# Side-chain swaps in a minibinder against bacterial acetyl-coenzyme A synthetase

Target, bacterial acetyl-coenzyme A synthetase (possibly a single domain): MDEDGYFWFVGRADDVIISAGYRIGPFEVESALLEHPAVLESAVVASPHPERGAIVKAFVRLRPGVVPSEQLVRELQEHVKRTTAPYKYPREIEFVEDLPKTVSGKIRRVELRQREWERKGYRSSSS

Starting binder, 65 residues: SPRDEEFLRIYIPIYDETNAVIREFERELRRSGGRDRRVARKLREFRRHREMFRNLILELLRRRQ

The predicted pose of the binder on its target:
């Protein structure tokens, strides 16, 4: 079996993002973002969305000297579309100074996802 | 159904944008005389993505009157 056929089984199944009925692997999006020269590191998680169920959200740490901008957001989104596929691009990008990490240095994606759920899930349900 | 129409509004732009990228890869491959193996591999991958969304769209359209 080629690696594409078993990719999501080798990774954590709960890391797969389901948006409007289609599946997106966050690792592929993270890897595409890292190929862009402005990006130092990235983490991709599901973020709640009322119509799509979830959207792809990327937290991006930029290389020193790179200035965050709306133009850069669009550039990163276009880069992901061409590198992976138009349906996989991060619909939201948040630039961060640092990413939360375990003592072993691994990015704490569960924490990022939980923060997104709290930020959006509770506020969306109050309306 | 209203839900189906919402999904069509999501899927059709994805399909269209995937087509646009496929056309760019096709132009690149033609410029290389068919020899750029990386572009050829990307083109096959994107055509599979297009097929997935084509099938989703067609299923929703079959449910319409």
């Amino acid at each position: 079996m080629d690696e594409d056929g078993y990719f999501w089984f080798v990774g954590r199944a709960d890391d797969v993002i389901i948006s409007a009925g289609y599946r997106i692997g966050p690792f592929e999006v993270e890897s595409a973002l890292l190929e862009h020269p402005a990006v130092l590191e990235s983490a991709v998680v599901a973020s709640p969305h009322p119509e799509r169920g979830a959207i792809v959200k990327a937290f991006v740490r930029l290389r020193p000297g790179v200035v965050p901008s709306e133009q850069l957001v669009r550039e990163l989104q276009e880069h992901v579309k061409r590198t992976t596929a138009p349906y996989k691009y991060p619909r939201e990008i948040e630039f961060v100074e640092d990413l939360p990490k375990t003592v072993s240095g691994k990015i704490r994606r569960v924490e990022l996802r939980q923060r997104e759920w709290e930020r959006k899930g509770y506020r969306s349900s109050s309306s | 159904s209203p839900r189906d129409e919402e999904f069509l509004r999501i899927y059709i732009p994805i399909y269209d944008e995937t087509n646009a990228v496929i056309r760019e890869f096709e132009r690149e491959l033609r410029r290389s005389g068919g020899r750029d193996r990386r572009v050829a591999r990307k083109l096959r991958e994107f055509r599979r993505h297009r097929e997935m969304f084509r099938n989703l769209i067609l299923e929703l359209l079959r449910r319409r009157q």

The target site comprised helical residues Glu78, Lys81, Arg82, Thr83, Thr84, Pro86 and Tyr87, strand residue Tyr22, and loop residues Ala20, Gly21, Glu51, Arg52 and Ala85. The binder faced it with two helices. All structures and binding outcomes here were computed, and no experimental measurement supports them.

Each variant was built on and compared with the reference, the best design up to that point. Swaps always refer to binder residues.

## 1. Ala20Arg

Binder Ala20, in helix 1, had no steady contact with the target. Variant Ala20Arg was predicted to be affinity-lowering. The arginine formed a salt bridge with target Glu78 but lay near the like charge of Lys81. Binder Glu17 also stopped packing on target Lys81, and binder Met52 left target Tyr87. In this background, those costs may have outweighed the bridge. The starting design remained the reference.

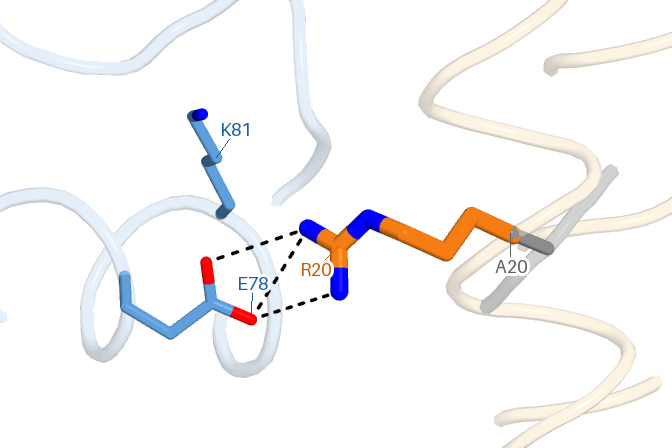
Ala20Arg beside target Glu78 and Lys81, with the old side chain in gray, the new one in orange and target residues in blue. Each close-up shows one of several predicted models, with close polar atoms joined by dashes; the text follows the consensus of the predictions, so the two can differ.

## 2. Glu6Thr

Binder Glu6, in helix 1, rested against target Glu51, bringing negative charges together. When Glu6Thr was modeled, the complex was stabilized. Threonine kept the packing, and binder Arg9 gained a salt bridge with Glu51. Removing the acid probably relieved repulsion and favored that pairing. This variant became the reference.

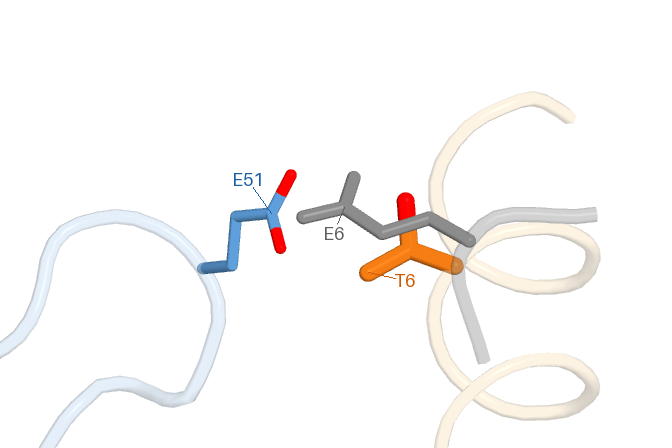
Glu6Thr beside target Glu51.

## 3. Glu17Phe and Glu28Arg

In helix 1, Glu17 packed on target Lys81 and Pro86 and formed a salt bridge with Lys81, although it lay near acidic Glu78. Binder Glu28 paired with target Arg82. Against the reference, the double variant was predicted to bind far more weakly. It could not be placed reliably on the target. Losing the acidic partners of Lys81 and Arg82 while adding positive charge was a plausible cause. Neither swap was kept.

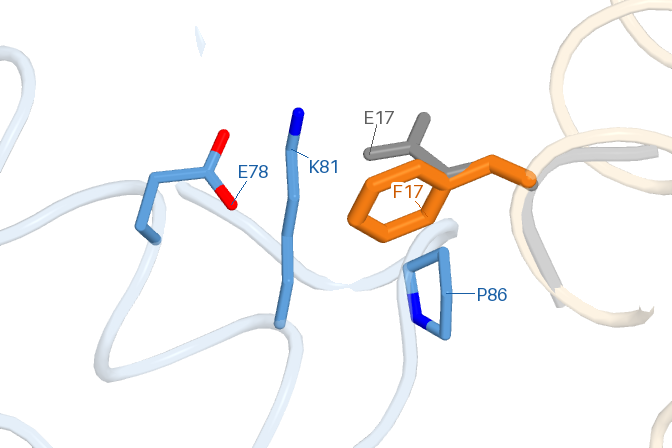
Glu17Phe, overlaid on the earlier design's pose, with target Glu78, Lys81 and Pro86.

## 4. Phe7Tyr and Glu17Leu

Binder Phe7, in helix 1, packed on target Ala20, while Glu17 engaged target Lys81 and Pro86. These swaps were predicted to reduce affinity sharply. Again, no dependable binding arrangement emerged. Both variants with a hydrophobic residue at position 17 had now lost their pose, suggesting that the charge pairing with Lys81 mattered, although each carried another swap. The reference stood.

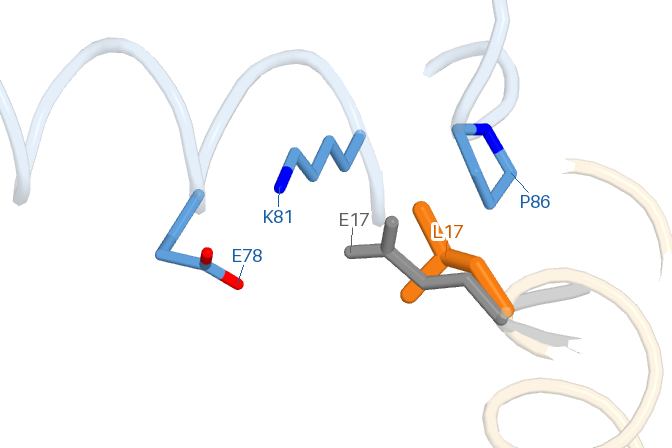
Glu17Leu, superimposed on the earlier design's pose, with target Glu78, Lys81 and Pro86.

## 5. Phe7Tyr and His49Asn

Binder Phe7 contacted target Ala20, and His49, in helix 2, lay against target Ala85 and Tyr87. With both swaps made, the binder was expected to bind about equally well. Tyr7 retained the Ala20 contact, while the smaller Asn49 packed only on Tyr87. The apparent tolerance of Tyr7 pointed further toward Leu17 as the problem in variant 4. Neither swap was carried forward.

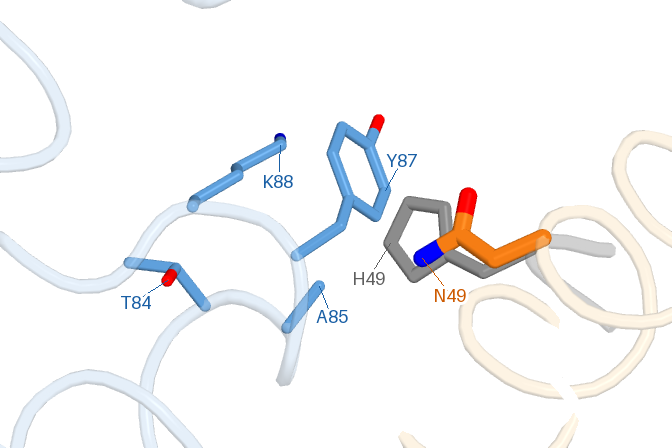
His49Asn with target Thr84, Ala85, Tyr87 and Lys88.

## 6. Phe7Tyr and Ala20Arg

Binder Phe7 packed on the target's Ala20, whereas the binder's own Ala20 lacked a steady partner. Predicted engagement of the target intensified with this pair. Tyr7 preserved its packing, and Arg20 again bridged to target Glu78 near Lys81. Binder Glu24 now lay near Glu78, and Glu17 lost its packing on Lys81.

Arg20 had made the same charge contacts in variant 1, so these did not explain the opposite outcome. Its effect may have depended on Thr6 or Tyr7. Both swaps entered the reference.

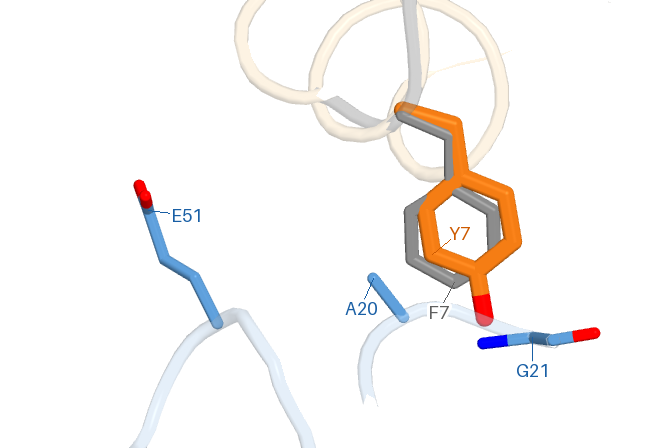
Phe7Tyr with target Ala20, Gly21 and Glu51.

## 7. Phe25Val and Phe46Met

Binder Phe25, in helix 1, packed on target Arg82, and Phe46, in helix 2, covered Arg82, Thr84, Ala85 and Pro86. The variant was predicted to be strongly affinity-lowering. Val25 only grazed Arg82, Met46 packed on Arg82 alone, and binder Lys42 lost its hydrogen bond to the target Thr83 backbone. Binder Val21 gained packing on target Lys81 and Pro86, and Glu17 on Lys81, but this apparently could not replace the broad aromatic surfaces. Both phenylalanines stayed.

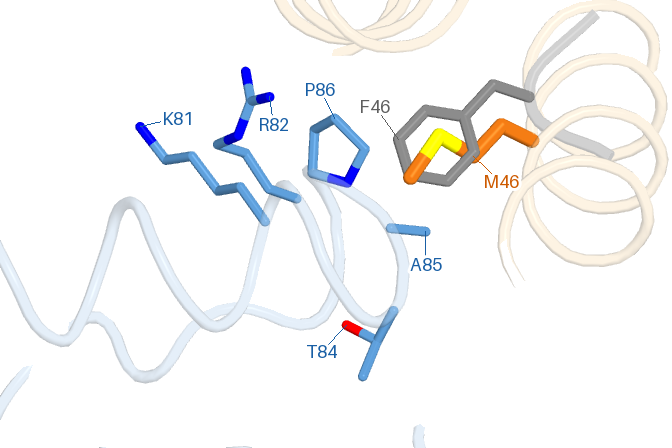
Phe46Met with target Lys81, Arg82, Thr84, Ala85 and Pro86.

## 8. Phe53Leu

Binder Phe53, in helix 2, packed against target Tyr22 and Tyr87. When Phe53Leu was modeled, the complex was greatly destabilized. Leucine scarcely reached Tyr22 and no longer packed on Tyr87. Hydrophobicity alone thus seemed insufficient, and a large, flat ring probably fitted these tyrosines better. The reference was unchanged.

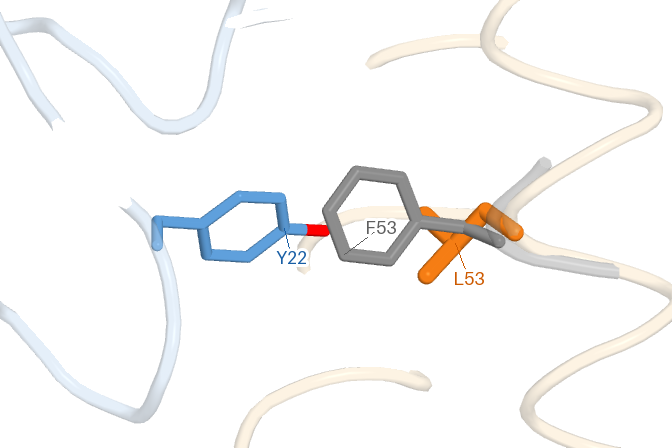
Phe53Leu near target Tyr22, with the old binder overlaid on the new pose.

## 9. Tyr11Gly and Glu28Tyr

Binder Tyr11, in helix 1, hydrogen-bonded to the target Ala20 backbone and packed on Tyr22. Binder Glu28 formed a salt bridge with target Arg82. Relative to the reference, the variant was predicted to bind much more weakly, and its position on the target was uncertain. Glycine removed an entire ring and tends to loosen helices, making it a likely contributor, although Tyr28 could not be excluded. Both swaps were dropped.

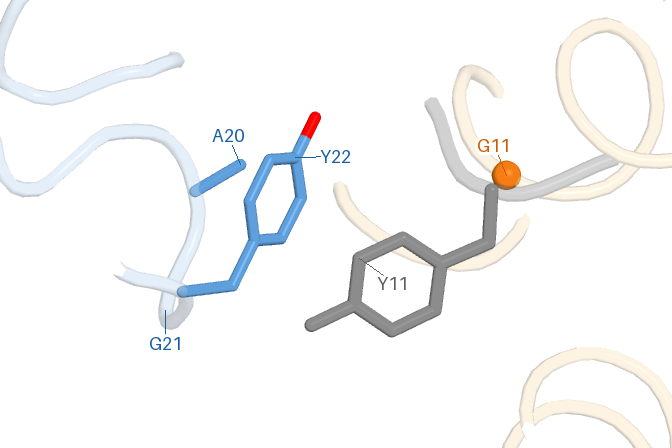
Tyr11Gly, laid over the earlier design's pose, with target Ala20, Gly21 and Tyr22.

## 10. Glu28Ala

Binder Glu28 shared target Arg82 with Glu24, each forming a salt bridge. Glu28Ala was predicted to roughly preserve affinity. Ala28 made no steady contact. Binder Val21 gained packing on target Pro86 and Lys42 bonded to the target Thr84 backbone, while binder Phe46 left Thr84 and Glu24 moved away from target Glu78.

The Glu28 bridge appeared dispensable, perhaps because Glu24 remained. Its loss alone was therefore unlikely to explain variants 3 and 9. The reference kept Glu28.

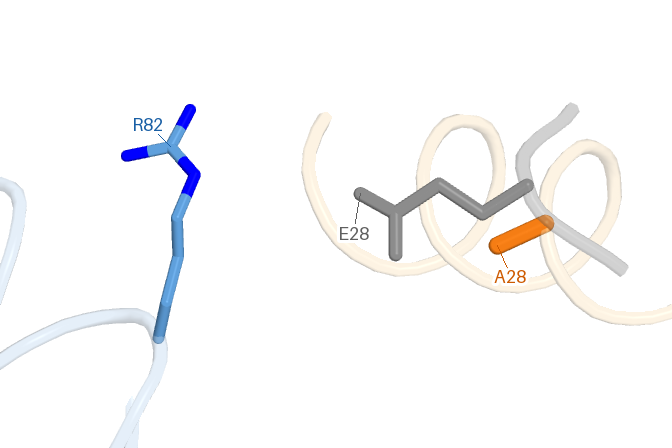
Glu28Ala beside target Arg82.

## 11. Phe46Leu and Phe53Leu

Binder Phe46 covered target Arg82 and Thr84 through Pro86, and Phe53 contacted target Tyr22 and Tyr87. With leucine at both positions, the binder was expected to bind worse. Leu46 only brushed Pro86, Leu53 hardly met Tyr22, and binder Glu17 lost its packing on Pro86.

The decline was smaller than for Phe53Leu alone. New contacts may have compensated in part: binder His49 hydrogen-bonded to target Tyr22, Lys42 bonded to the Thr84 backbone, and Val21 packed on Pro86. The variant was set aside.

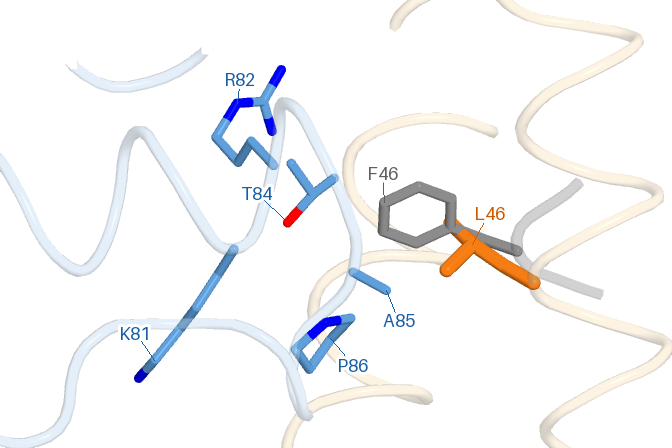
Phe46Leu with target Lys81, Arg82, Thr84, Ala85 and Pro86.

## 12. Arg20Leu and Lys42Tyr

Binder Arg20 paired with target Glu78 near Lys81, and Lys42, in helix 2, hydrogen-bonded to the target Thr83 backbone. Predicted engagement by this variant waned steeply, leaving no trustworthy pose. Leucine could not form a salt bridge, and a rigid tyrosine may have fitted poorly where flexible lysine had reached the backbone. Their separate effects were unresolved, and neither was retained.

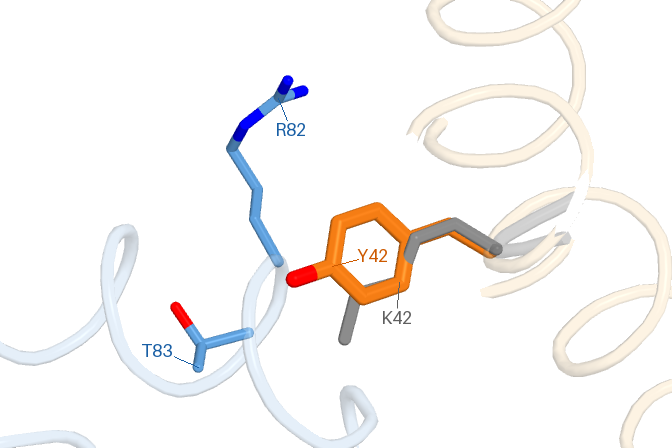
Lys42Tyr, overlaid on the earlier design's pose, with target Arg82 and Thr83.

## 13. Phe53Pro

Binder Phe53 lay against target Tyr22 and Tyr87. Variant Phe53Pro was computed to be severely affinity-lowering. Proline made only marginal contact with Tyr22. Elsewhere, binder Tyr7 left target Ala20 and Ile10 gained packing on target Glu51. As with leucine, loss of the aromatic ring was the likely cause, and proline may also have distorted helix 2. Phe53 stayed.

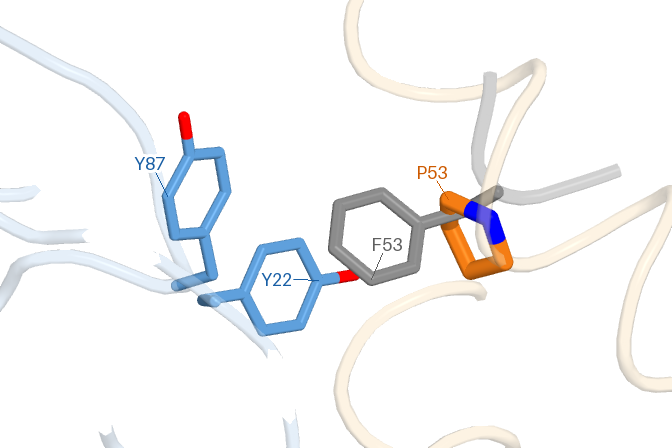
Phe53Pro with target Tyr22 and Tyr87.

## 14. Thr6Tyr and His49Asp

Binder Thr6 packed on target Glu51, while His49 touched target Thr84, Ala85 and Tyr87 only lightly in this reference. When the pair was modeled, the complex was heavily destabilized. Tyr6 still packed on Glu51 and bonded to the target Arg52 backbone, and Asp49 skimmed Ala85 and Tyr87. Binder Lys42 gained a bond to the Thr84 backbone, but Arg9 lost its bridge to Glu51 and Phe46 left Thr84 and Ala85.

Bulk at position 6 or charge beside a largely nonpolar patch at position 49 could have been responsible. Neither swap was kept.

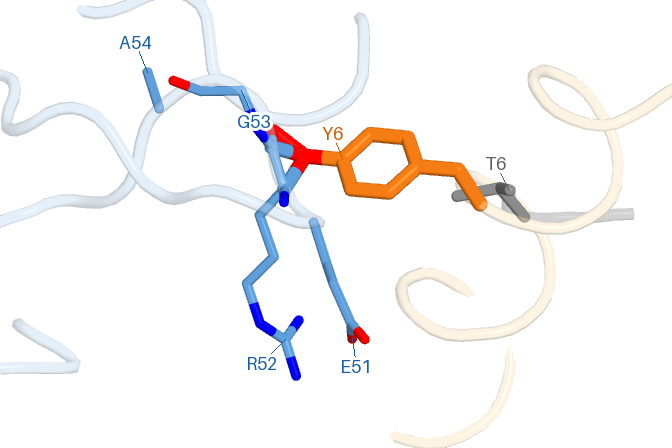
Thr6Tyr with target Glu51, Arg52, Gly53 and Ala54.

## 15. Pro13Asp and Leu56Met

Neither Pro13, in helix 1, nor Leu56, in helix 2, contacted the target steadily. Against the reference, the variant was predicted to bind more tightly. The new residues also lacked steady contacts, although binder Glu17 regained its packing on target Lys81. Replacing a proline one turn away may have regularized the helix and repositioned Glu17, but a contribution from Met56 could not be separated. This variant became the reference.

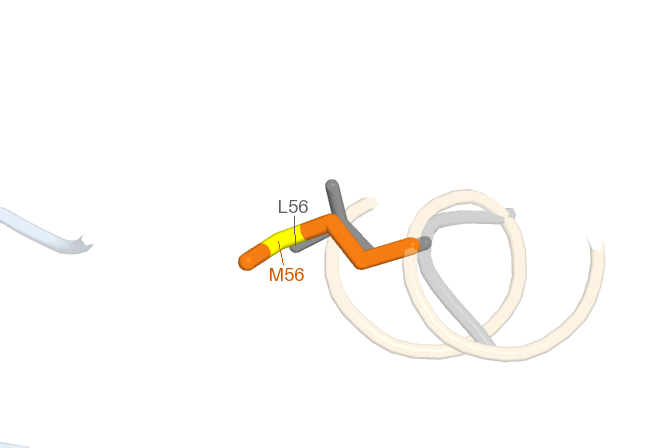
Leu56Met, with no target residue close enough to be drawn.

## 16. Glu24Asp and Lys42Glu

Binder Glu24, in helix 1, bridged to target Arg82 near acidic Glu78, and Lys42 bonded to the target Thr83 backbone. Compared with the reference, these swaps were predicted to reduce affinity. The shorter Asp24 kept the bridge and avoided Glu78, but Glu42 made no steady contact and binder Phe25 stopped packing on Arg82. Glutamate cannot donate a hydrogen bond as lysine does, which may partly explain the decline. The reference stood.

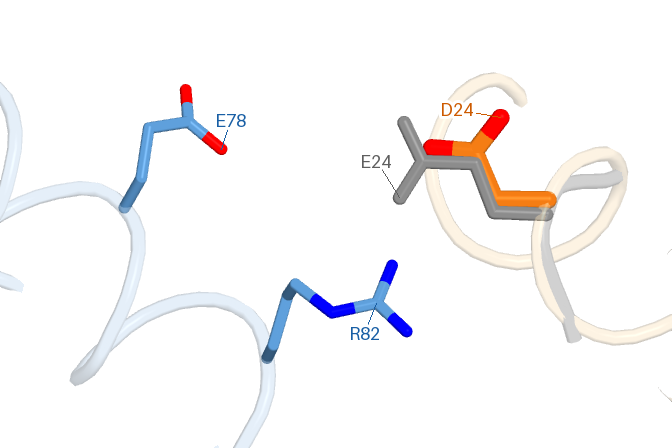
Glu24Asp with target Glu78 and Arg82.

## 17. Tyr11Phe and Glu45Asp

Binder Tyr11 bonded to the target Ala20 backbone and packed on Tyr22, while Glu45, in helix 2, just reached target Thr84. With these swaps, the binder was expected to bind about as well as before. Phe11 lost the hydrogen bond but kept the Tyr22 packing, and Asp45 had no steady partner. Together with variant 9, this suggested that the ring at position 11 mattered more than its hydroxyl. Neither swap was adopted.

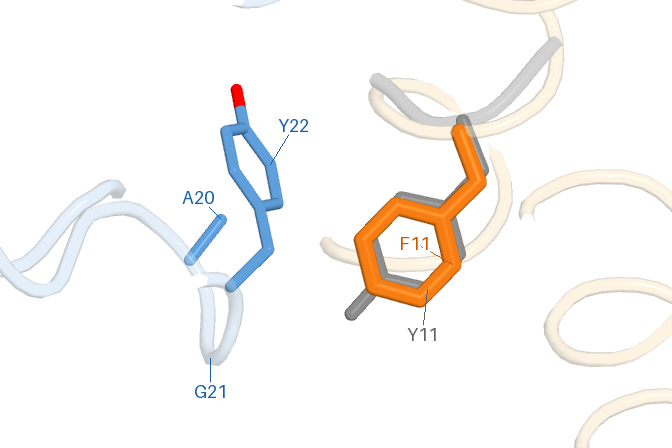
Tyr11Phe with target Ala20, Gly21 and Tyr22.

## The resulting design

Variant 15 was the best overall, carrying Glu6Thr, Phe7Tyr, Pro13Asp, Ala20Arg and Leu56Met. It had a confidently modeled interface and was predicted to bind far better than the starting design.

Final sequence: SPRDETYLRIYIDIYDETNRVIREFERELRRSGGRDRRVARKLREFRRHREMFRNMILELLRRRQ

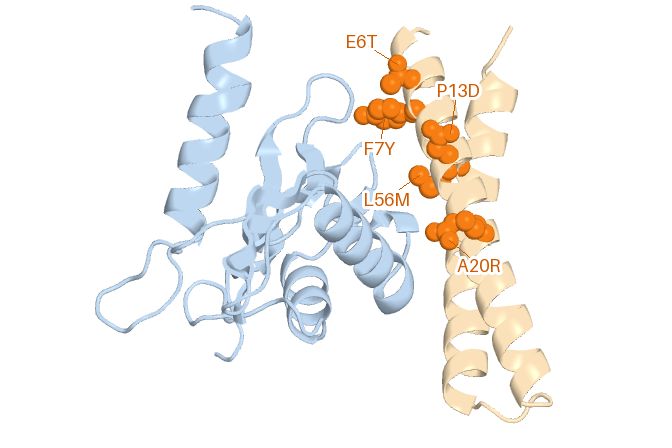
The whole final complex, with the target in pale blue, the binder in pale orange and side chains that differ from the start as orange spheres.

## What the predictions favored

The predictions favored aromatic coverage of the target's tyrosines and the adjoining helical surface. The clearest case was binder Phe53 against target Tyr22 and Tyr87, a patch also contacted by binder Ile14 and Met52. Paired swaps supported a ring at binder position 11 against Tyr22, with or without a hydroxyl, and phenylalanines at 46 and 25 over the region from target Arg82 to Pro86.

Around this packing, they favored a small, neutral residue at binder position 6 beside target Glu51. Less directly, they supported Glu17 opposite target Lys81 and Lys42 reaching the target Thr83 backbone. An acid at binder position 24 maintained pairing with target Arg82, whereas Glu28 was dispensable. Arg20 opposite target Glu78 was favored only in a design that also carried Thr6 and Tyr7, and Asp13 and Met56 were supported only as a pair.

The changes to avoid, on this computed evidence, were shrinking the interface aromatics, placing proline or glycine at those helical positions, making position 17 hydrophobic, and setting an acid against target Glu51. An added salt bridge or hydrogen bond did not ensure better predicted binding when packing was lost elsewhere.